The target is the molybdopterin synthase catalytic subunit from Desulfuromonadales.

Target sequence: MVYVVKEPIRPEEMYEKLTKNTAGSVLLHYAVVKETPYNEAGTKGVEYCRNGDMETEMAGIIEQLKNRWQIEDALLIRRLGCLKTGEIISLIAVSSPNSADAFEACQYGISLLKKMTTFVKKERCGE

Starting minibinder sequence: MKLFVLKVPVRINEGEIIELELEYDEEAESVEVTLDIGKIKITVEVEDDDDGELSVTVHRDNNN

Predicted structure:
């Protein structure tokens, strides 16, 4: 499952999107804005912008995870727009009967999310 | 001393989610909390990713 959203990501809702009762392991990882660029104009934020077909690139990531590890379900979400400190940028969730597979797949998925080419980070938001 | 307070929702049972409040200190490299609840083990980790982002990882595993 892949989602590109403009609304805040709420991790508590992600448990409903994953299949329940998988034997073994569930791993959920999300990135949170810690620091925003400061400028003299006031409110600060980091803007995350679409630069292509994000949905296809994200679906490709999920396919890579399912091809290399025993993954029962996988979820990727990225948020576009102006984000402030404390807001969630992206979320990956995986489930596997094997704990090591869940960890390894999640780590690999995170590295691919950070290397996405259809998504760009701009250090300034409008006011 | 700069602290970030993170509210991390964690599923402990089917249909039951609790919210953990974790304090992250900029001087710490990571914070980890483990909950061992009968047949499940839940680990929550917060790490600083040198790119202005924090990573939150929630791992729920079945204890045998």
């Amino acid at each position: 499952m892949v989602y590109v959203v403009k609304e805040p990501i709420r991790p508590e809702e992600m448990y409903e999107k994953l299949t329940k009762n998988t034997a073994g392991s569930v791993l959920l990882h999300y990135a949170v804005v810690k620091e925003t660029p400061y400028n003299e104009a006031g409110t600060k934020g980091v803007e995350y912008c679409r630069n292509g077909d994000m949905e296809t690139e994200m679906a490709g990531i999920i396919e890579q995870l399912k091809n290399r590890w025993q993954i029962e379900d996988a979820l990727l979400i990225r948020r576009l727009g102006c984000l402030k400190t404390g807001e969630i940028i992206s979320l990956i969730a995986v489930s596997s009967p094997n704990s090591a597979d869940a960890f390894e797949a999640c780590q690999y998925g995170i590295s691919l999310l950070k290397k996405m080419t259809t998504f760009v980070k701009k250090e300034r938001c409008g006011e | 001393m700069k602290l970030f307070v993170l509210k991390v929702p964690v599923r402990i049972n089917e249909g039951e989610i609790i919210e953990l409040e974790l304090e992250y200190d900029e001087e710490a490299e990571s914070v980890e909390v483990t909950l061992d609840i009968g047949k499940i083990k839940i680990t929550v980790e917060v790490e600083d990713d040198d790119d202005g982002e924090l990573s939150v990882t929630v791992h729920r595993d079945n204890n045998n």

All structures and binding outcomes here are computer predictions, not measurements.

## Candidate 1: position 53

Q: Binder E53, in strand 5, rests against target I89 and forms a salt bridge with target K121. What does E to N at position 53 do?

A: It is predicted to improve binding, and this becomes the working design. N53 keeps the I89 contact without the salt bridge. Binder L6 now meets target V32, binder D51 replaces D49 as the partner of target K114, and two backbone hydrogen bonds disappear. These shifts do not clearly explain the gain.

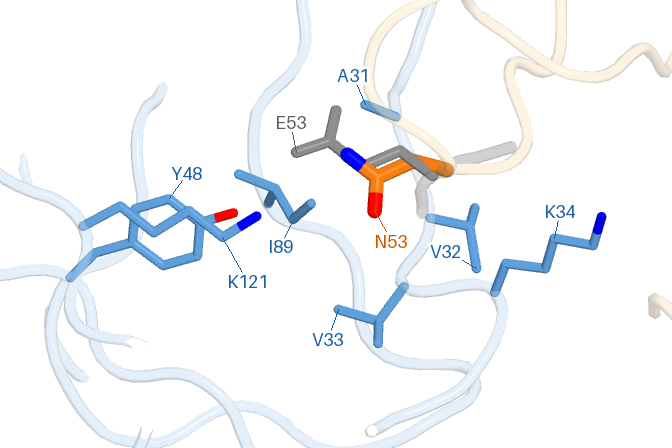
E to N at position 53 near target I89 and K121, with the old side chain gray, the new one orange and target residues blue. Only one of the repeated predictions is pictured each time, with dashes for its possible hydrogen bonds; a bond that most other predictions lack is treated as absent in the text.

## Candidate 2: position 4

Q: F4, in the binder's first strand, lies against target K34. What about F to Y at position 4?

A: Predicted binding is essentially unchanged, so the working design keeps F4. Tyrosine meets the same lysine, suggesting that either ring serves.

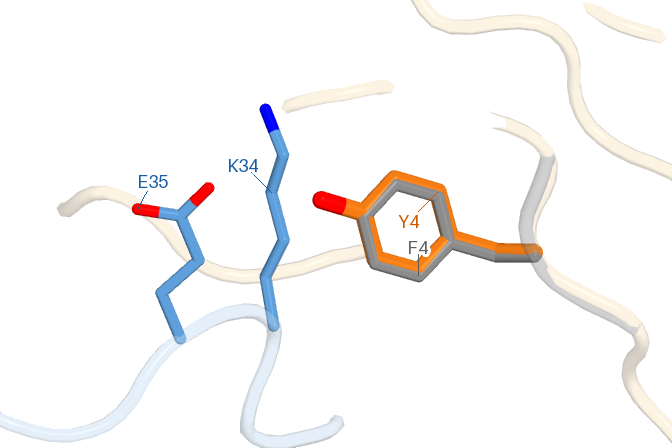
F to Y at position 4, beside target K34 and E35.

## Candidate 3: positions 6 and 61

Q: Binder L6 touches target V32, while binder D61 only grazes target G24, S25 and S99. How do L to F at position 6 and D to E at position 61 fare?

A: The pair is expected to hurt and is dropped. F6 still touches V32 and E61 hydrogen-bonds to S99, so the contacts leave the decline unexplained.

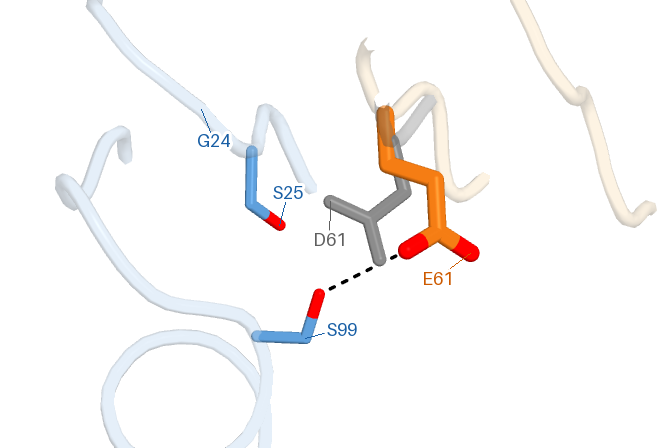
D to E at position 61, with target G24, S25 and S99.

## Candidate 4: positions 4, 6, 50 and 56

Q: Binder F4 touches target K34, L6 touches target V32, and D50 pairs with target K114. Binder V56 meets target Y30 through both backbone and side chain. What follows from F to Y at position 4, L to Q at 6, D to N at 50 and V to G at 56?

A: These mutations are predicted to impair binding severely and are discarded. The binder cannot be placed reliably on the target. Flexible glycine may destabilize the pairing strand, though lost hydrophobic contact or charge could also contribute.

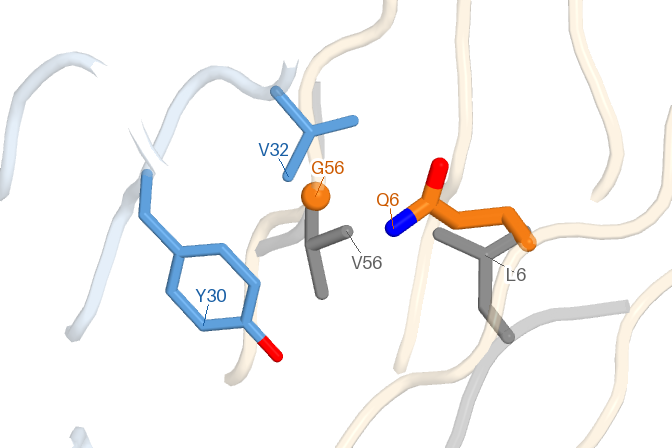
V to G at position 56 and L to Q at 6, near target Y30 and V32.

## Candidate 5: positions 8 and 54

Q: Binder V8 brushes target Y30. Binder L54 makes a backbone hydrogen bond with target V32 and leans on target K34. What happens with V to N at position 8 and L to R at 54?

A: The combination is expected to hurt badly, so the working design stands. N8 hydrogen-bonds to Y30 and R54 keeps the backbone bond, but arginine puts positive charge beside K34. Repulsion may contribute, as binder K2, F4 and L6 also lose contacts nearby.

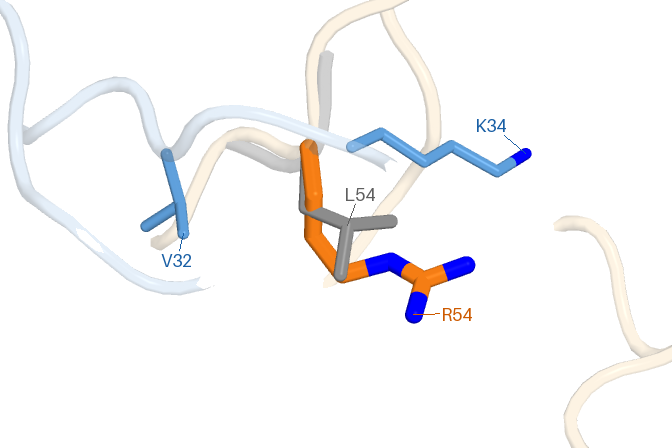
L to R at position 54, beside target V32 and K34.

## Candidate 6: position 25

Q: Binder D25, in strand 2, has no lasting contact with the target. Does D to Y at position 25 matter?

A: It makes little predicted difference and is not kept. Tyrosine finds no steady partner either, probably because this position lies outside the interface.

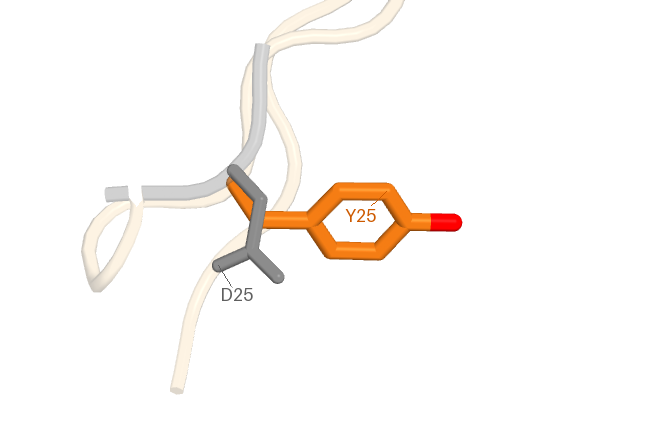
D to Y at position 25, with no target residue near enough to draw.

## Candidate 7: positions 19, 26, 48 and 62

Q: Binder E19 has no steady partner, loop residue E26 grazes target K34, and D48 forms a salt bridge with that lysine. Binder N62 pairs its backbone with target G24. What comes of E to Y at position 19, E to D at 26, D to N at 48 and N to K at 62?

A: Together they are expected to help, and all four enter the working design. D26 takes up the K34 salt bridge despite the nearby negative target E35, while N48 hydrogen-bonds to K34. K62 adds a hydrogen bond to the backbone of target T22, and Y19 skims target E12. The rearrangement around K34 may be useful, but no single mutation can be credited.

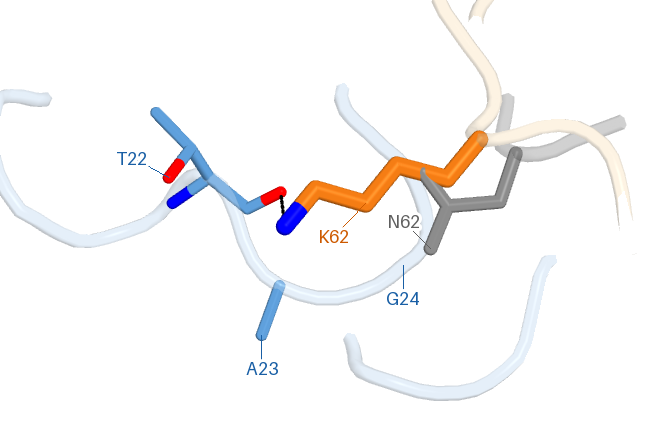
N to K at position 62, with target T22, A23 and G24.

## Candidate 8: positions 26 and 58

Q: Binder D26 holds that salt bridge to target K34, and binder V58 pairs its backbone with target L28. What is the effect of D to N at position 26 and V to L at 58?

A: The pair is predicted to impair binding greatly and is set aside. N26 touches K34 without a salt bridge, while L58 keeps the backbone bond. Either the missing charge or leucine's lower preference for strands could be responsible.

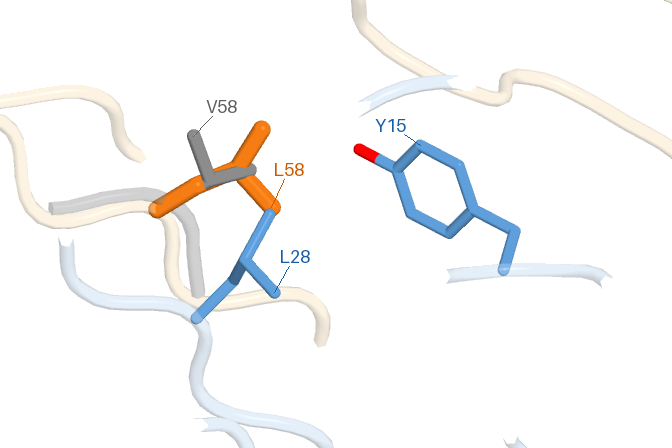
V to L at position 58, near target Y15 and L28.

## Candidate 9: positions 51, 54, 60 and 61

Q: Binder D51 pairs with target K114, and L54 contacts target V32 and K34. Binder R60 bonds to the backbone of target V26, and D61 lightly touches target G24, S25 and S99. How do D to A at position 51, L to Q at 54, R to S at 60 and D to I at 61 perform?

A: They are expected to hurt considerably, and none is retained. A51 loses the salt bridge, while the other three keep similar contacts. Binder P9 and K62 each lose a hydrogen bond. Leaving K114 without its partner is one plausible cost.

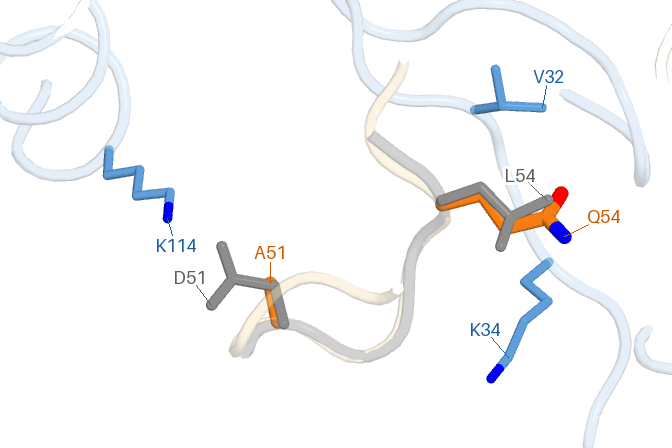
L to Q at position 54 and D to A at 51, with target V32, K34 and K114.

## Candidate 10: positions 9 and 53

Q: Binder P9 nestles against target P11 and E12, with a backbone hydrogen bond to target Y15. Binder N53 touches target V32 and I89. What about P to L at position 9 and N to D at 53?

A: These are predicted to impair binding sharply, and the working design stays. L9 makes no steady contact, binder R11 and I17 also lose their contacts on that helix, and D53 retains only I89. Proline's compact ring may seat the binder there, although burying a charge at 53 could also be costly.

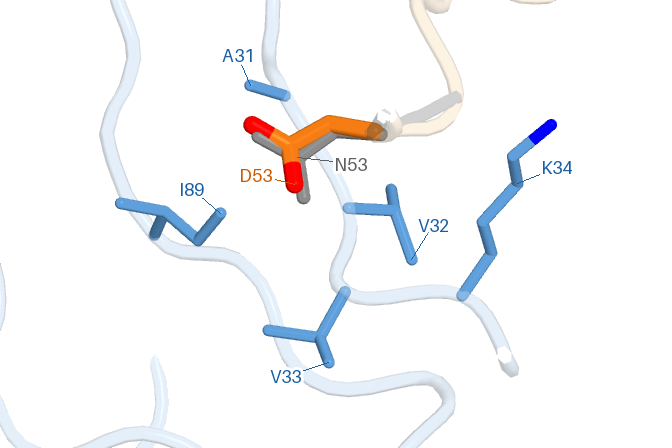
N to D at position 53, near target V32, K34 and I89.

## Candidate 11: positions 52, 53, 60 and 62

Q: Along binder strand 5, G52 grazes target K34, N53 touches target V32 and I89, R60 pairs with target V26, and K62 bonds to target T22 and G24. What results from G to Q at position 52, N to Q at 53, R to W at 60 and K to L at 62?

A: The set is expected to hurt and is left behind. Q52 gains contacts with target K34, T36 and K121, W60 rests on V26, and L62 meets target A23. The V32 contact and T22 bond vanish, and binder D49 replaces D51 at target K114. The added contacts apparently do not compensate.

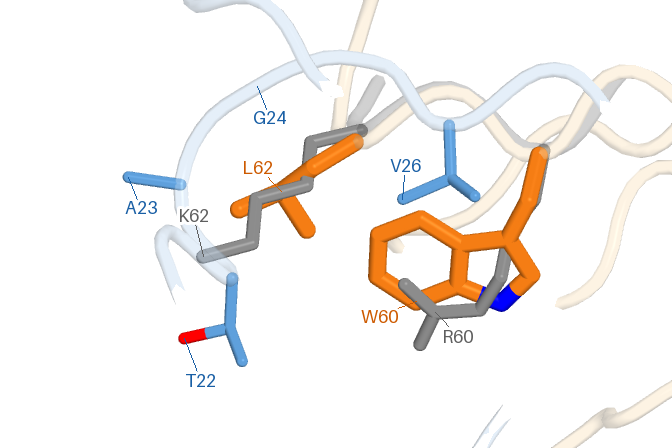
R to W at position 60 and K to L at 62, with target T22, A23, G24 and V26.

## Candidate 12: positions 4 and 11

Q: In binder strand 1, F4 lies against target K34 and R11 against target Y15. What do F to Y at position 4 and R to E at 11 bring?

A: They are predicted to improve binding, and both join the working design. Each keeps its contact, and E11 adds a salt bridge to target K20. Binder I17 shifts onto Y15, while K62 loses its bond to target T22. Since Y4 alone was neutral in an earlier design, the charge reversal is the likelier cause.

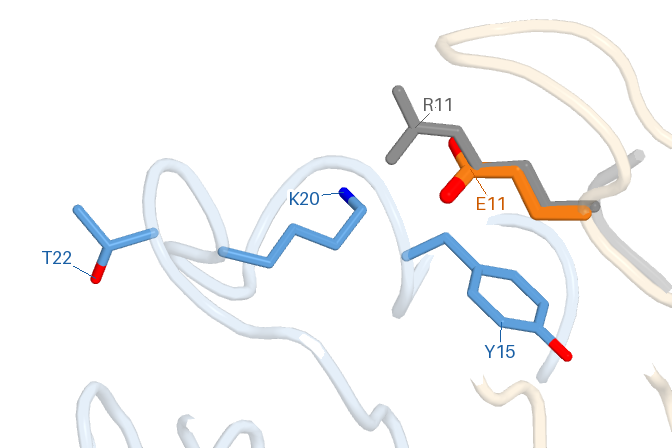
R to E at position 11, with target Y15, K20 and T22.

## Candidate 13: positions 2, 56, 59 and 60

Q: Binder K2 forms a salt bridge with target E35, while V56 and R60 pair with target Y30 and V26. Binder H59 hydrogen-bonds to target S25 and touches target L27 and F103. How about K to E at position 2, V to F at 56, H to I at 59 and R to D at 60?

A: This is expected to hurt severely and is rejected. No dependable bound arrangement emerges. Three mutations alter the pairing strand and one could repel E35, so the cause remains open.

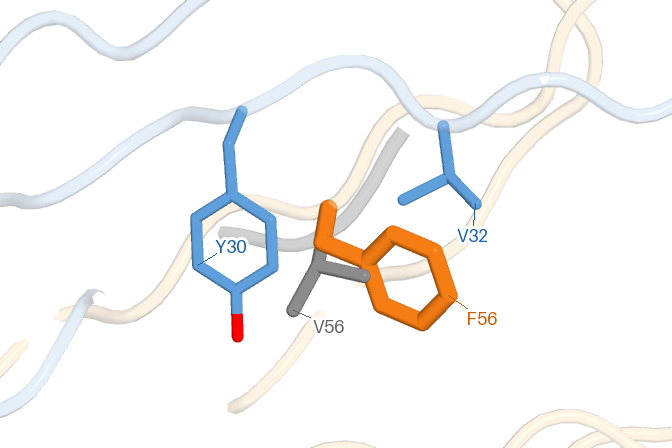
V to F at position 56, beside target Y30 and V32.

## Candidate 14: positions 2, 49, 54 and 60

Q: Binder K2 pairs with target E35, D49 skims target A31 and K114, L54 contacts target V32 and K34, and R60 contacts target V26. What follows K to P at position 2, D to N at 49, L to Y at 54 and R to I at 60?

A: The mutations are predicted to impair binding and are not adopted. Y54 adds packing on V32 and I60 reaches target Y15, but P2 and N49 have no steady partners. Binder D51 also lets go of K114. The lost salt bridges may outweigh the new packing.

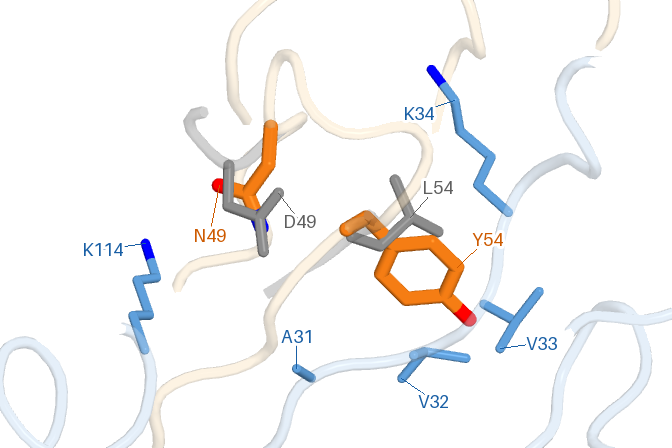
L to Y at position 54 and D to N at 49, near target A31, V32, K34 and K114.

## Candidate 15: position 62

Q: Binder K62 touches target G24 and pairs with its backbone. What does K to R at position 62 do?

A: Binding is expected to stay about level, so lysine remains. Arginine makes the same contacts, consistent with an interaction that relies mostly on backbone.

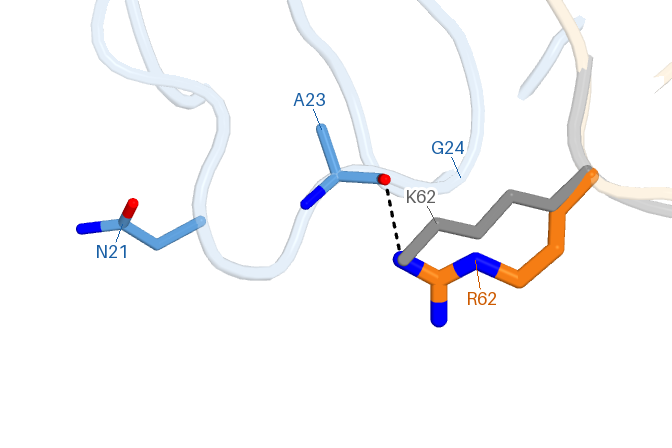
K to R at position 62, with target N21, A23 and G24.

## Candidate 16: positions 2 and 52

Q: Binder K2 has its salt bridge to target E35, and binder G52 only brushes target K34. How do K to D at position 2 and G to A at 52 fare?

A: The pair is expected to hurt, leaving the working design unchanged. A52 gains a backbone bond to K34, but D2 loses E35, plausibly through repulsion. Binder N53 also leaves target I89, and binder D49 replaces D51 at target K114.

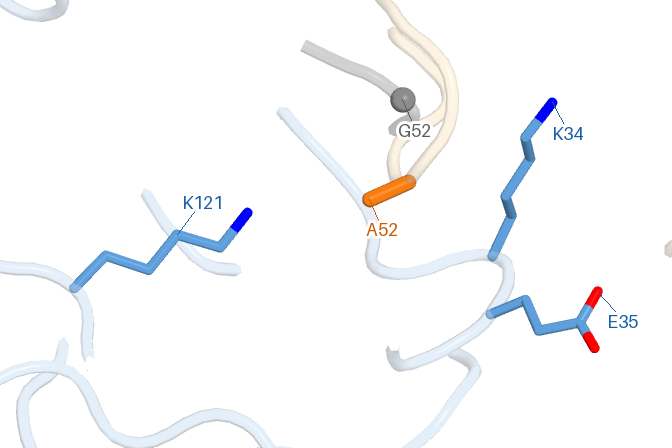
G to A at position 52, near target K34, E35 and K121.

## What the target favors

The best design is candidate 12, which also carries the mutations of candidates 1 and 7. It is predicted to bind far better than the start, with a confidently modelled interface.

Final sequence: MKLYVLKVPVEINEGEIIYLELEYDDEAESVEVTLDIGKIKITVEVENDDDGNLSVTVHRDKNN

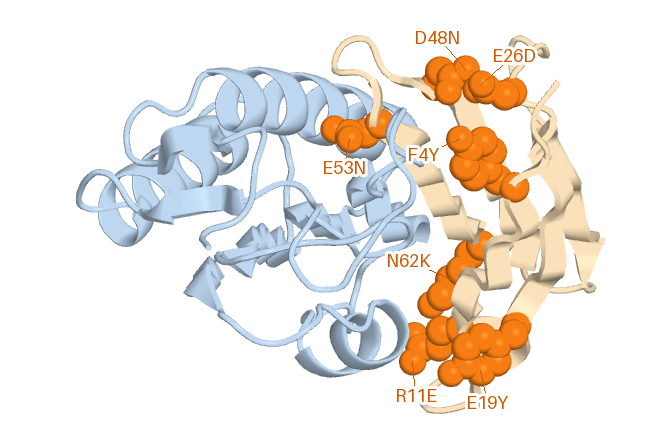
The final complex, with the target pale blue, the binder pale orange and side chains that differ from the start as orange spheres.

The predictions favor a binder strand that extends the target's sheet, with binder positions 54, 56, 58, 60 and 62 pairing with target V32, Y30, L28, V26 and G24. Along it, they favor leucine at 54, valine at 56 and 58, and neutral asparagine at 53 against target I89. Binder T57 and H59 combine hydrogen bonds with packing around target L27, and position 62 accepts lysine or arginine.

Around this strand, the favored design matches charges: binder K2 with target E35, E11 with target K20, D26 with target K34, and D51 with target K114. An aromatic ring at binder position 4 and asparagine at 48 also meet K34, while binder proline 9 sits against the helix bearing target Y15.

The predictions argue against positive charge beside target K34, acids at binder position 2, replacing binder P9, and glycine or a bulky ring at binder position 56. Each was tried only alongside other mutations, so these cautions are inferences.